# Nanobody designs against an Actinomycetota nucleotidyltransferase family protein

A valine on a helix lay at the centre of this site, with acidic residues on one side and small glycines on the other. The target was a nucleotidyltransferase family protein from Actinomycetota, possibly a single domain of it, and the binder was a nanobody. All structures and outcomes here came from computational prediction, and none from experiment.

Target sequence: MSDCRAVRLAALLRAGGARFEVVGGTARHLAGDPRVPRDLDVAVRPDDVEALAVALGGVGAVLDPARARRLRVLRVDTAYGPLDVFVGAA

Starting nanobody: EVQLVESGGGQVETGGSLRLSCQASGSISRISIVAWFRQRPGKEREFVATIRMSDGRTTYGSSVKGRFTISRDNAKSTVYLQMNSLKPEDTAVYYCYALLGGSNSWGQGTQVTVSS

Modelled complex:
């Protein structure tokens, strides 16, 4: 049983082929903080942005890789809650 | 706009092989990634493989790595999924997917059935 939509979204994205680090509130929750996050925050390398976009396609969401690289920080709404994407240095 | 048509599905025994094809038409020069997904009975759709069109880089789902190979023939506007050492767990509807900047396209799917 998982009542945390952010944790479920992370699992779906990893099953969809994405490579990323969970950060922020979800990372603190996985480390034992009892507060349940509503958002999933991920850090992703520039070379991994396309894989994230494909995984998001698998859950019905769209991410433009060029826009993500240009903005470096963006939000994508999904049926499993918001995703905040932080695109790091290569 | 891009249309995707999958073919090559069918029934095969455990240990067998199949090759799926995904033919693209329309504004195909805008495609940045082609991927295969599958939906097994009673399961959510899952990632199988990707190929990045700019440089041919591929990635694979852990359950298929070493058994499946994604490849392309740009002259035919076609991406292939070679599936070897098939298992009953590979039984699914296989979908072709194309990412085009801020939009995407899905094929209608092709059934693969692996019998014991």
């Amino acid at each position: 049983m998982s009542d945390c939509r952010a944790v479920r979204l992370a699992a779906l994205l990893r099953a969809g082929g994405a490579r990323f680090e969970v950060v922020g509130g979800t990372a603190r929750h996985l480390a034992g903080d009892p507060r349940v996050p509503r958002d999933l925050d991920v850090a992703v390398r520039p070379d991994d942005v396309e894989a994230l976009a494909v995984a998001l396609g698998g859950v019905g969401a769209v991410l433009d890789p060029a826009r993500a690289r240009r903005l470096r920080v963006l939000r994508v709404d999904t049926a499993y809650g918001p995703l905040d994407v932080f695109v790091g240095a290569a | 706009e891009v249309q995707l048509v999958e073919s090559g599905g069918g029934q095969v025994e455990t240990g067998g092989s199949l090759r799926l094809s995904c033919q693209a038409s329309g504004s195909i020069s805008r495609i940045s990634i082609v991927a295969w997904f599958r939906q097994r009975p009673g399961k959510e759709r899952e990632f199988v493989a990707t190929i990045r069109m700019s440089d041919g880089r591929t990635t694979y789902g852990s359950s298929v790595k070493g058994r499946f190979t994604i490849s392309r023939d740009n002259a035919k506007s076609t991406v292939y999924l070679q599936m070897n050492s098939l298992k009953p767990e590979d039984t699914a509807v296989y979908y072709c997917y194309a990412l085009l900047g801020g939009s995407n396209s899905w094929g209608q799917g092709t059934q693969v059935t692996v019998s014991s």

Numbering runs sequentially along each chain and follows no antibody scheme. At the start, the binder's I33, F37, F47 and T50 surrounded that valine, the target's V54. Binder R52 formed a salt bridge with target E50, while Y97 and L99 in CDR3 rested on target G57 and P65. Each candidate made replacements in the working design, the best one so far, and was compared with it.

## Candidate 1: I33V and G102N

I33V with G102N was predicted to bind far better. In CDR1, valine kept the isoleucine's packing against target E50 and V54 with one carbon fewer. In CDR3, N102 only grazed target V62 and D64, as the glycine had, and now also R67.

The larger changes lay elsewhere. Binder R52 and R57 gained salt bridges to target D47, and R52 also hydrogen-bonded to its backbone, while binder E44 lost its salt bridge to target R8. The smaller valine may have let CDR2 settle closer, though neither replacement was tested alone. Both entered the working design.

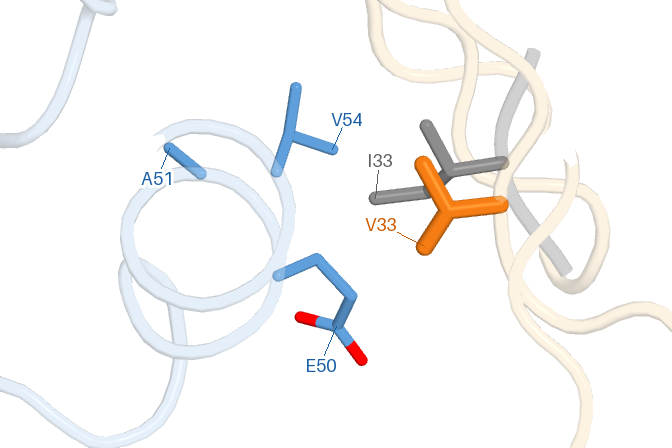
I33V beside target E50, A51 and V54, with the old side chain gray, the new one orange and target residues blue. Only one of the repeated predictions is pictured each time, with dashes for its possible hydrogen bonds; the text goes by what most predictions agree on, which may be fewer bonds.

## Candidate 2: R52K and G101P

Combining R52K and G101P was predicted to be strongly deleterious. Lysine at this CDR2 position held on to target E50 but lost both the salt bridge and the backbone hydrogen bond to D47. Its single amino group probably could not span what arginine's broad guanidinium had.

In CDR3, P101 brushed only target D64, where glycine had also brushed V62 and L63. The binder's R57 lost target D47 and its A35 lost V54, and some new CDR3 packing did not compensate.

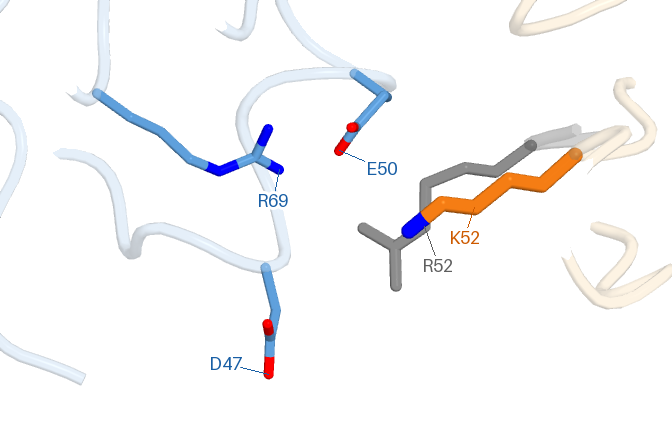
R52K with target D47, E50 and R69.

## Candidate 3: V33L and N104H

The model predicted far worse binding for V33L with N104H. Leucine still packed against target V54 but no longer against E50, and binder R52 and R57 both let go of D47. H104 in CDR3 packed against target G60 and V62, where asparagine had only skimmed A61 and V62. Since the D47 contacts were also absent with isoleucine at position 33, a larger side chain there may have held CDR2 away.

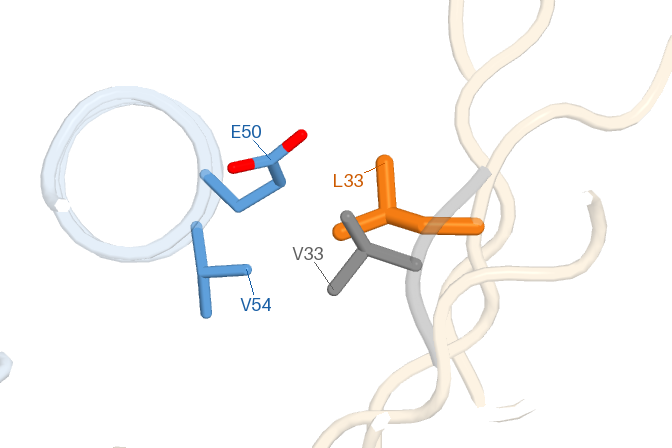
V33L with target E50 and V54.

## Candidate 4: R52K and L99F

R52K paired with L99F was predicted to bind far worse. No reliable binding pose emerged, so the new contacts were unknown. The replacements removed the arginine linking target D47 and E50 and put a bulky ring where leucine had met P65. Either could have been responsible.

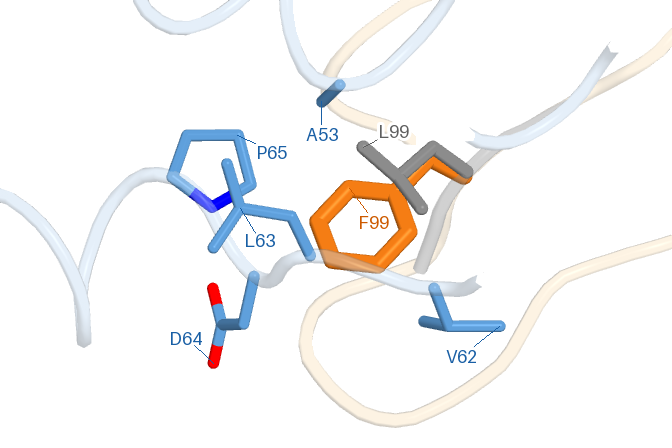
L99F laid onto the earlier design's pose, with target A53, V62, L63, D64 and P65.

## Candidate 5: V34M and R52K

V34M and R52K together were predicted to be highly deleterious. Position 34 in CDR1 made no consistent target contact as either valine or methionine. K52 again kept target E50 and lost D47, which suggested that positive charge alone was insufficient there. An indirect effect of methionine on the binder's fold remained possible.

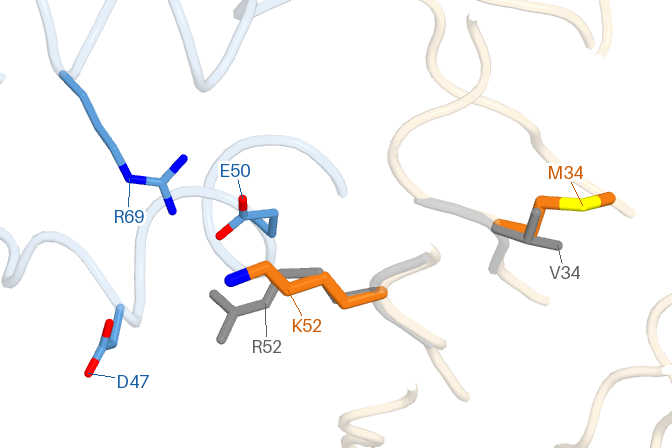
R52K and V34M, with target D47, E50 and R69.

## Candidate 6: Y97F and N104S

For Y97F with N104S, predicted binding was far worse. Phenylalanine lay against target G57 just as tyrosine had. The shorter S104 kept a faint contact with target V62 and lost the one with A61. These small differences did not explain so large a drop.

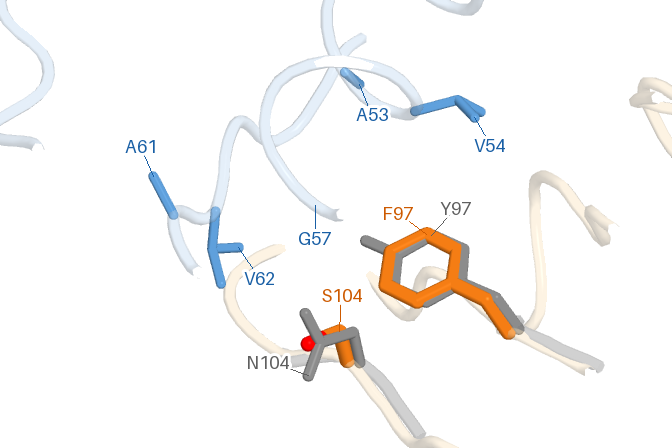
Y97F and N104S, with target A53, V54, G57, A61 and V62.

## Candidate 7: R57Y and N104M

The R57Y and N104M candidate was predicted to bind much worse. The model could not place it with confidence. Tyrosine lacked the charge that R57 in CDR2 had offered target D47, and methionine replaced a polar amide near A61 and V62. Losing the salt bridge was a plausible cause, though not an isolated one.

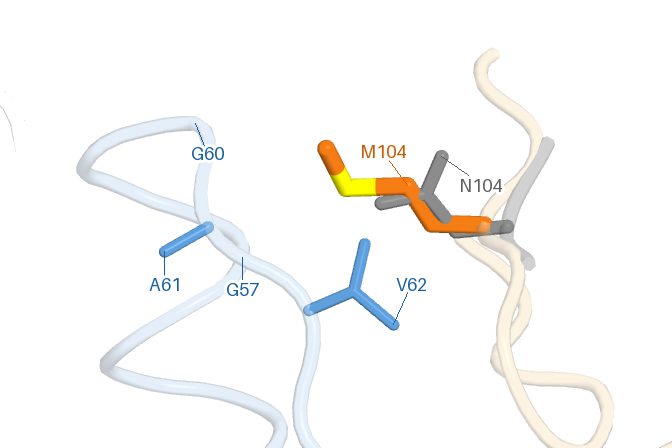
N104M with target G57, G60, A61 and V62.

## Candidate 8: L99T and S103I

L99T with S103I was predicted to be severely deleterious. Its pose was uncertain. Threonine brought a hydroxyl to the position that had packed against target P65, perhaps a poor match for that nonpolar ring. Isoleucine added bulk in CDR3 where serine had scarcely reached target V62.

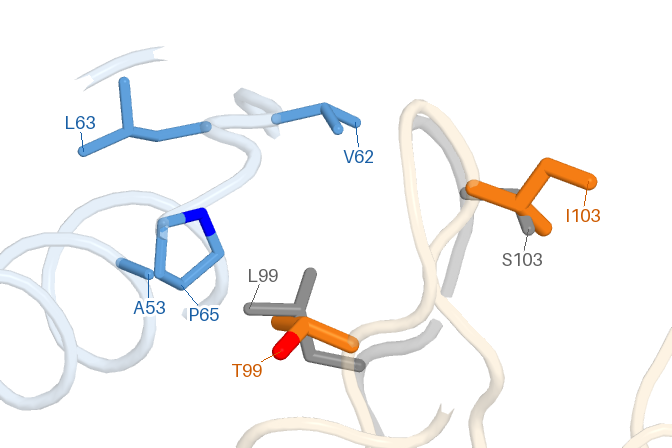
L99T and S103I, with target A53, V62, L63 and P65.

## Candidate 9: R52Y and N102L

Much worse binding was predicted for R52Y with N102L. No dependable complex was found. An uncharged tyrosine could not reproduce the arginine's salt bridges to target D47 and E50, and leucine put a hydrophobic group where N102 had approached the charged D64 and R67.

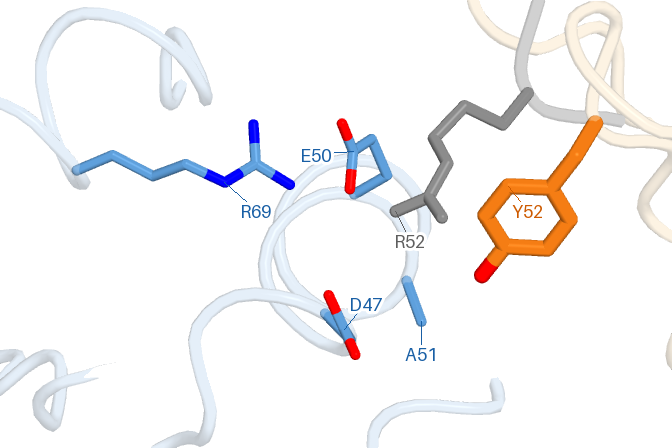
R52Y with target D47, E50, A51 and R69.

## Candidate 10: L99V and G101L

Introducing L99V and G101L was predicted to be strongly deleterious. The binding geometry was again unresolved. Valine shortened the side chain facing target P65, while leucine replaced a glycine lying near V62, L63 and D64. That turn of CDR3 may have needed glycine's small size or flexibility, which would also fit the earlier proline result.

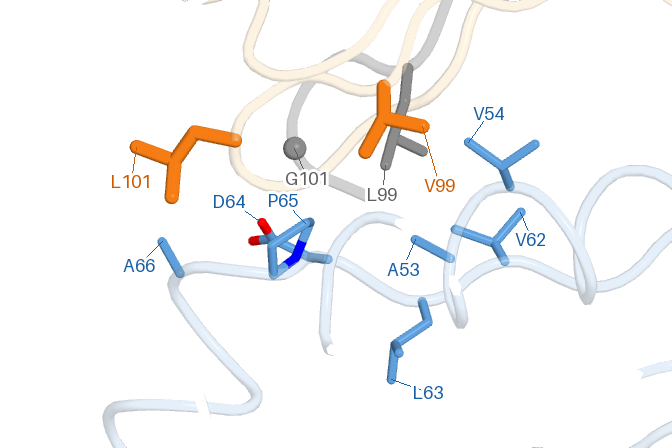
L99V and G101L, with target A53, V54, V62, L63, D64, P65 and A66.

## Candidate 11: T50D and R52H

With T50D and R52H, the nanobody was predicted to bind far worse. It had no convincing pose. Aspartate put a negative charge in CDR2 where threonine had packed against the hydrophobic target V54. Histidine, shorter than arginine and mostly neutral, was unlikely to bridge D47 and E50.

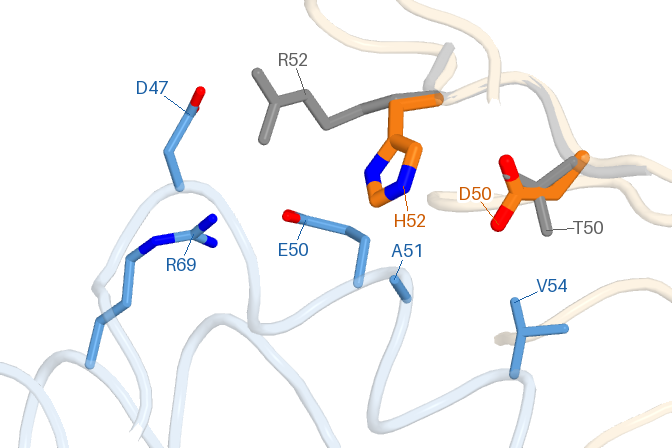
R52H and T50D laid onto the earlier design's pose, with target D47, E50, A51, V54 and R69.

## Candidate 12: R52N and R57K

R52N alongside R57K was predicted to be highly deleterious. The model settled on no clear pose. Both arginines that had held target D47 were gone, one for a short neutral amide and the other for lysine. The remaining charge apparently could not sustain the contact with the acidic patch.

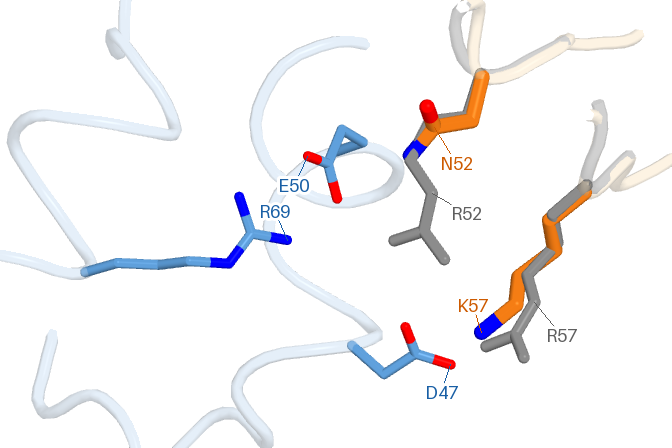
R52N and R57K laid onto the earlier design's pose, with target D47, E50 and R69.

## Candidate 13: A35Y and R57M

The prediction for A35Y with R57M was far worse binding. Its placement was unreliable. A35 in CDR1 had sat directly against target V54, probably leaving little room for a ring, and methionine could not keep R57's salt bridge to D47.

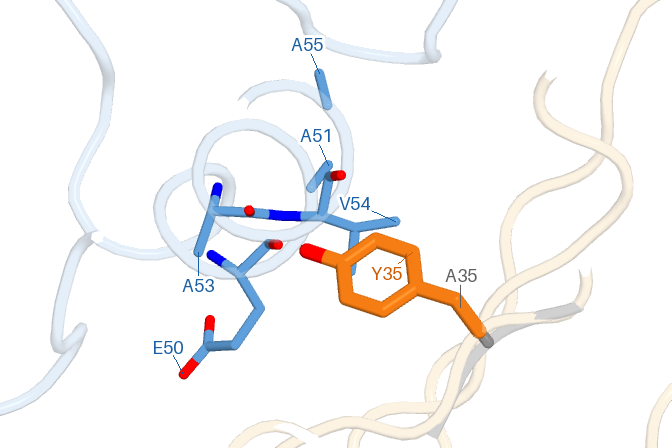
A35Y laid onto the earlier design's pose, with target E50, A51, A53, V54 and A55.

## Candidate 14: Y97F and L99V

Y97F with L99V was predicted to be beneficial. F97 kept target G57 and also reached V54, while V99 kept P65 and added A53. Binder N104 gained a hydrogen bond to the backbone of target A61. Trimming both side chains may have let CDR3 lie closer to the helix.

Each replacement had appeared in a much poorer candidate, Y97F with N104S and L99V with G101L. Those partners may have caused the losses, or the two trims may have needed each other. Both were carried into the working design.

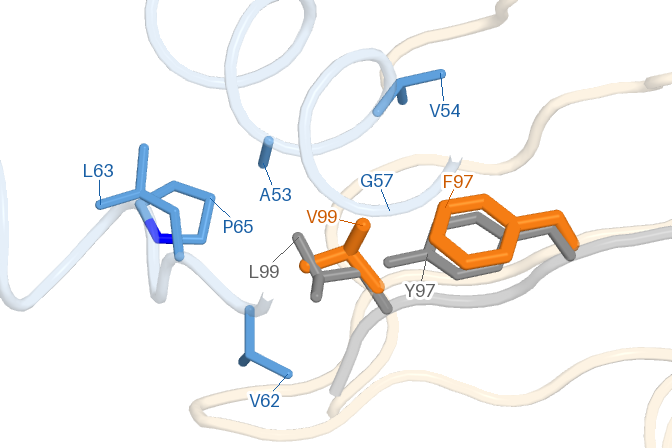
L99V and Y97F, with target A53, V54, G57, V62, L63 and P65.

## Candidate 15: T50E and R57N

T50E combined with R57N was predicted to bind far worse. No trustworthy pose was obtained. In the updated working design, R57 formed salt bridges with target D47 and D48 and a hydrogen bond to the D47 backbone, despite lying near the like-charged R19. Asparagine gave up that charge and reach, while glutamate put an acid at the position facing V54.

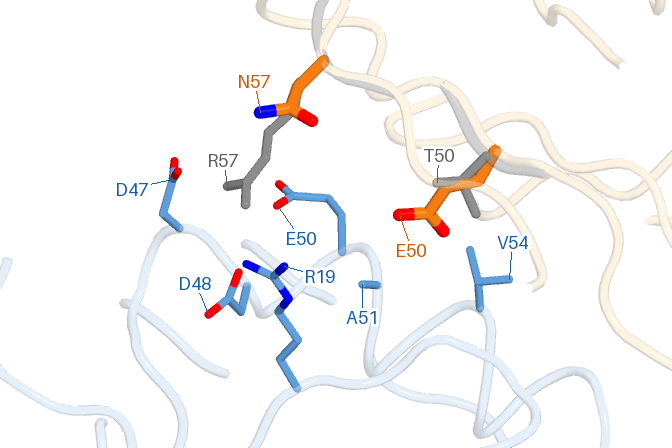
R57N and T50E laid onto the earlier design's pose, with target R19, D47, D48, E50, A51 and V54.

## Candidate 16: A35L and F97Y

A35L with F97Y was predicted to be strongly deleterious. The model left its pose undetermined. Leucine enlarged the residue touching target V54, and tyrosine restored a hydroxyl to the ring against V54 and G57. Because tyrosine had been compatible with a pose earlier, crowding at position 35 seemed the likelier cause.

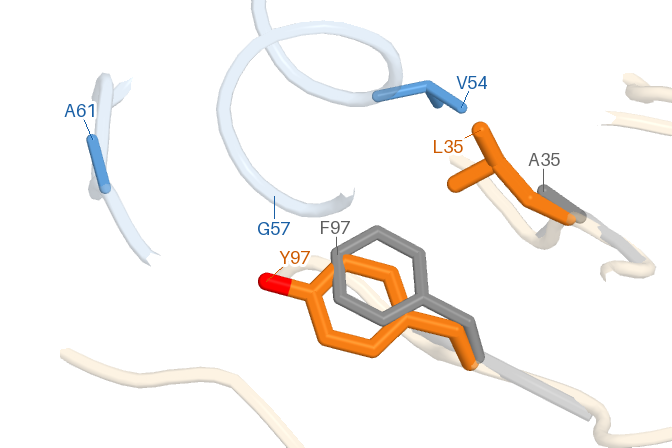
F97Y and A35L laid onto the earlier design's pose, with target V54, G57 and A61.

## The resulting design

Candidate 14 was the best overall, carrying I33V, Y97F, L99V and G102N. It was predicted to bind far better than the start, with a confidently modelled interface.

Final nanobody: EVQLVESGGGQVETGGSLRLSCQASGSISRISVVAWFRQRPGKEREFVATIRMSDGRTTYGSSVKGRFTISRDNAKSTVYLQMNSLKPEDTAVYYCFAVLGNSNSWGQGTQVTVSS

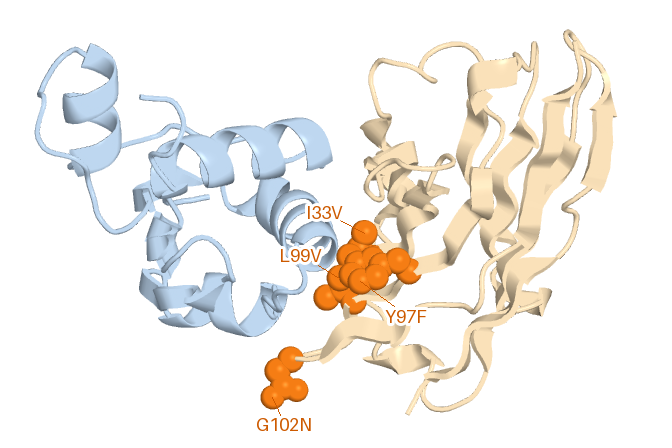
The whole final complex, with the target pale blue, the binder pale orange and side chains that differ from the start as orange spheres.

## What the target wanted

The predictions favored a close, largely nonpolar fit around target V54. The binder supplied it with small side chains at V33, A35 and T50 and aromatic rings at F37, F47 and F97, although the framework pair F37 and F47 was never varied. Target D47, D48 and E50 were best met by arginines at binder positions 52 and 57. In CDR3, the predictions favored a compact hydrophobic V99 against target A53 and P65, glycine at 101, and N104 hydrogen-bonded to the A61 backbone.

The changes to avoid were replacing either arginine, even with lysine, adding bulk at 33, 35 or 101, and placing an acid at 50. All replacements came in pairs, so these preferences remained inferences from predicted outcomes.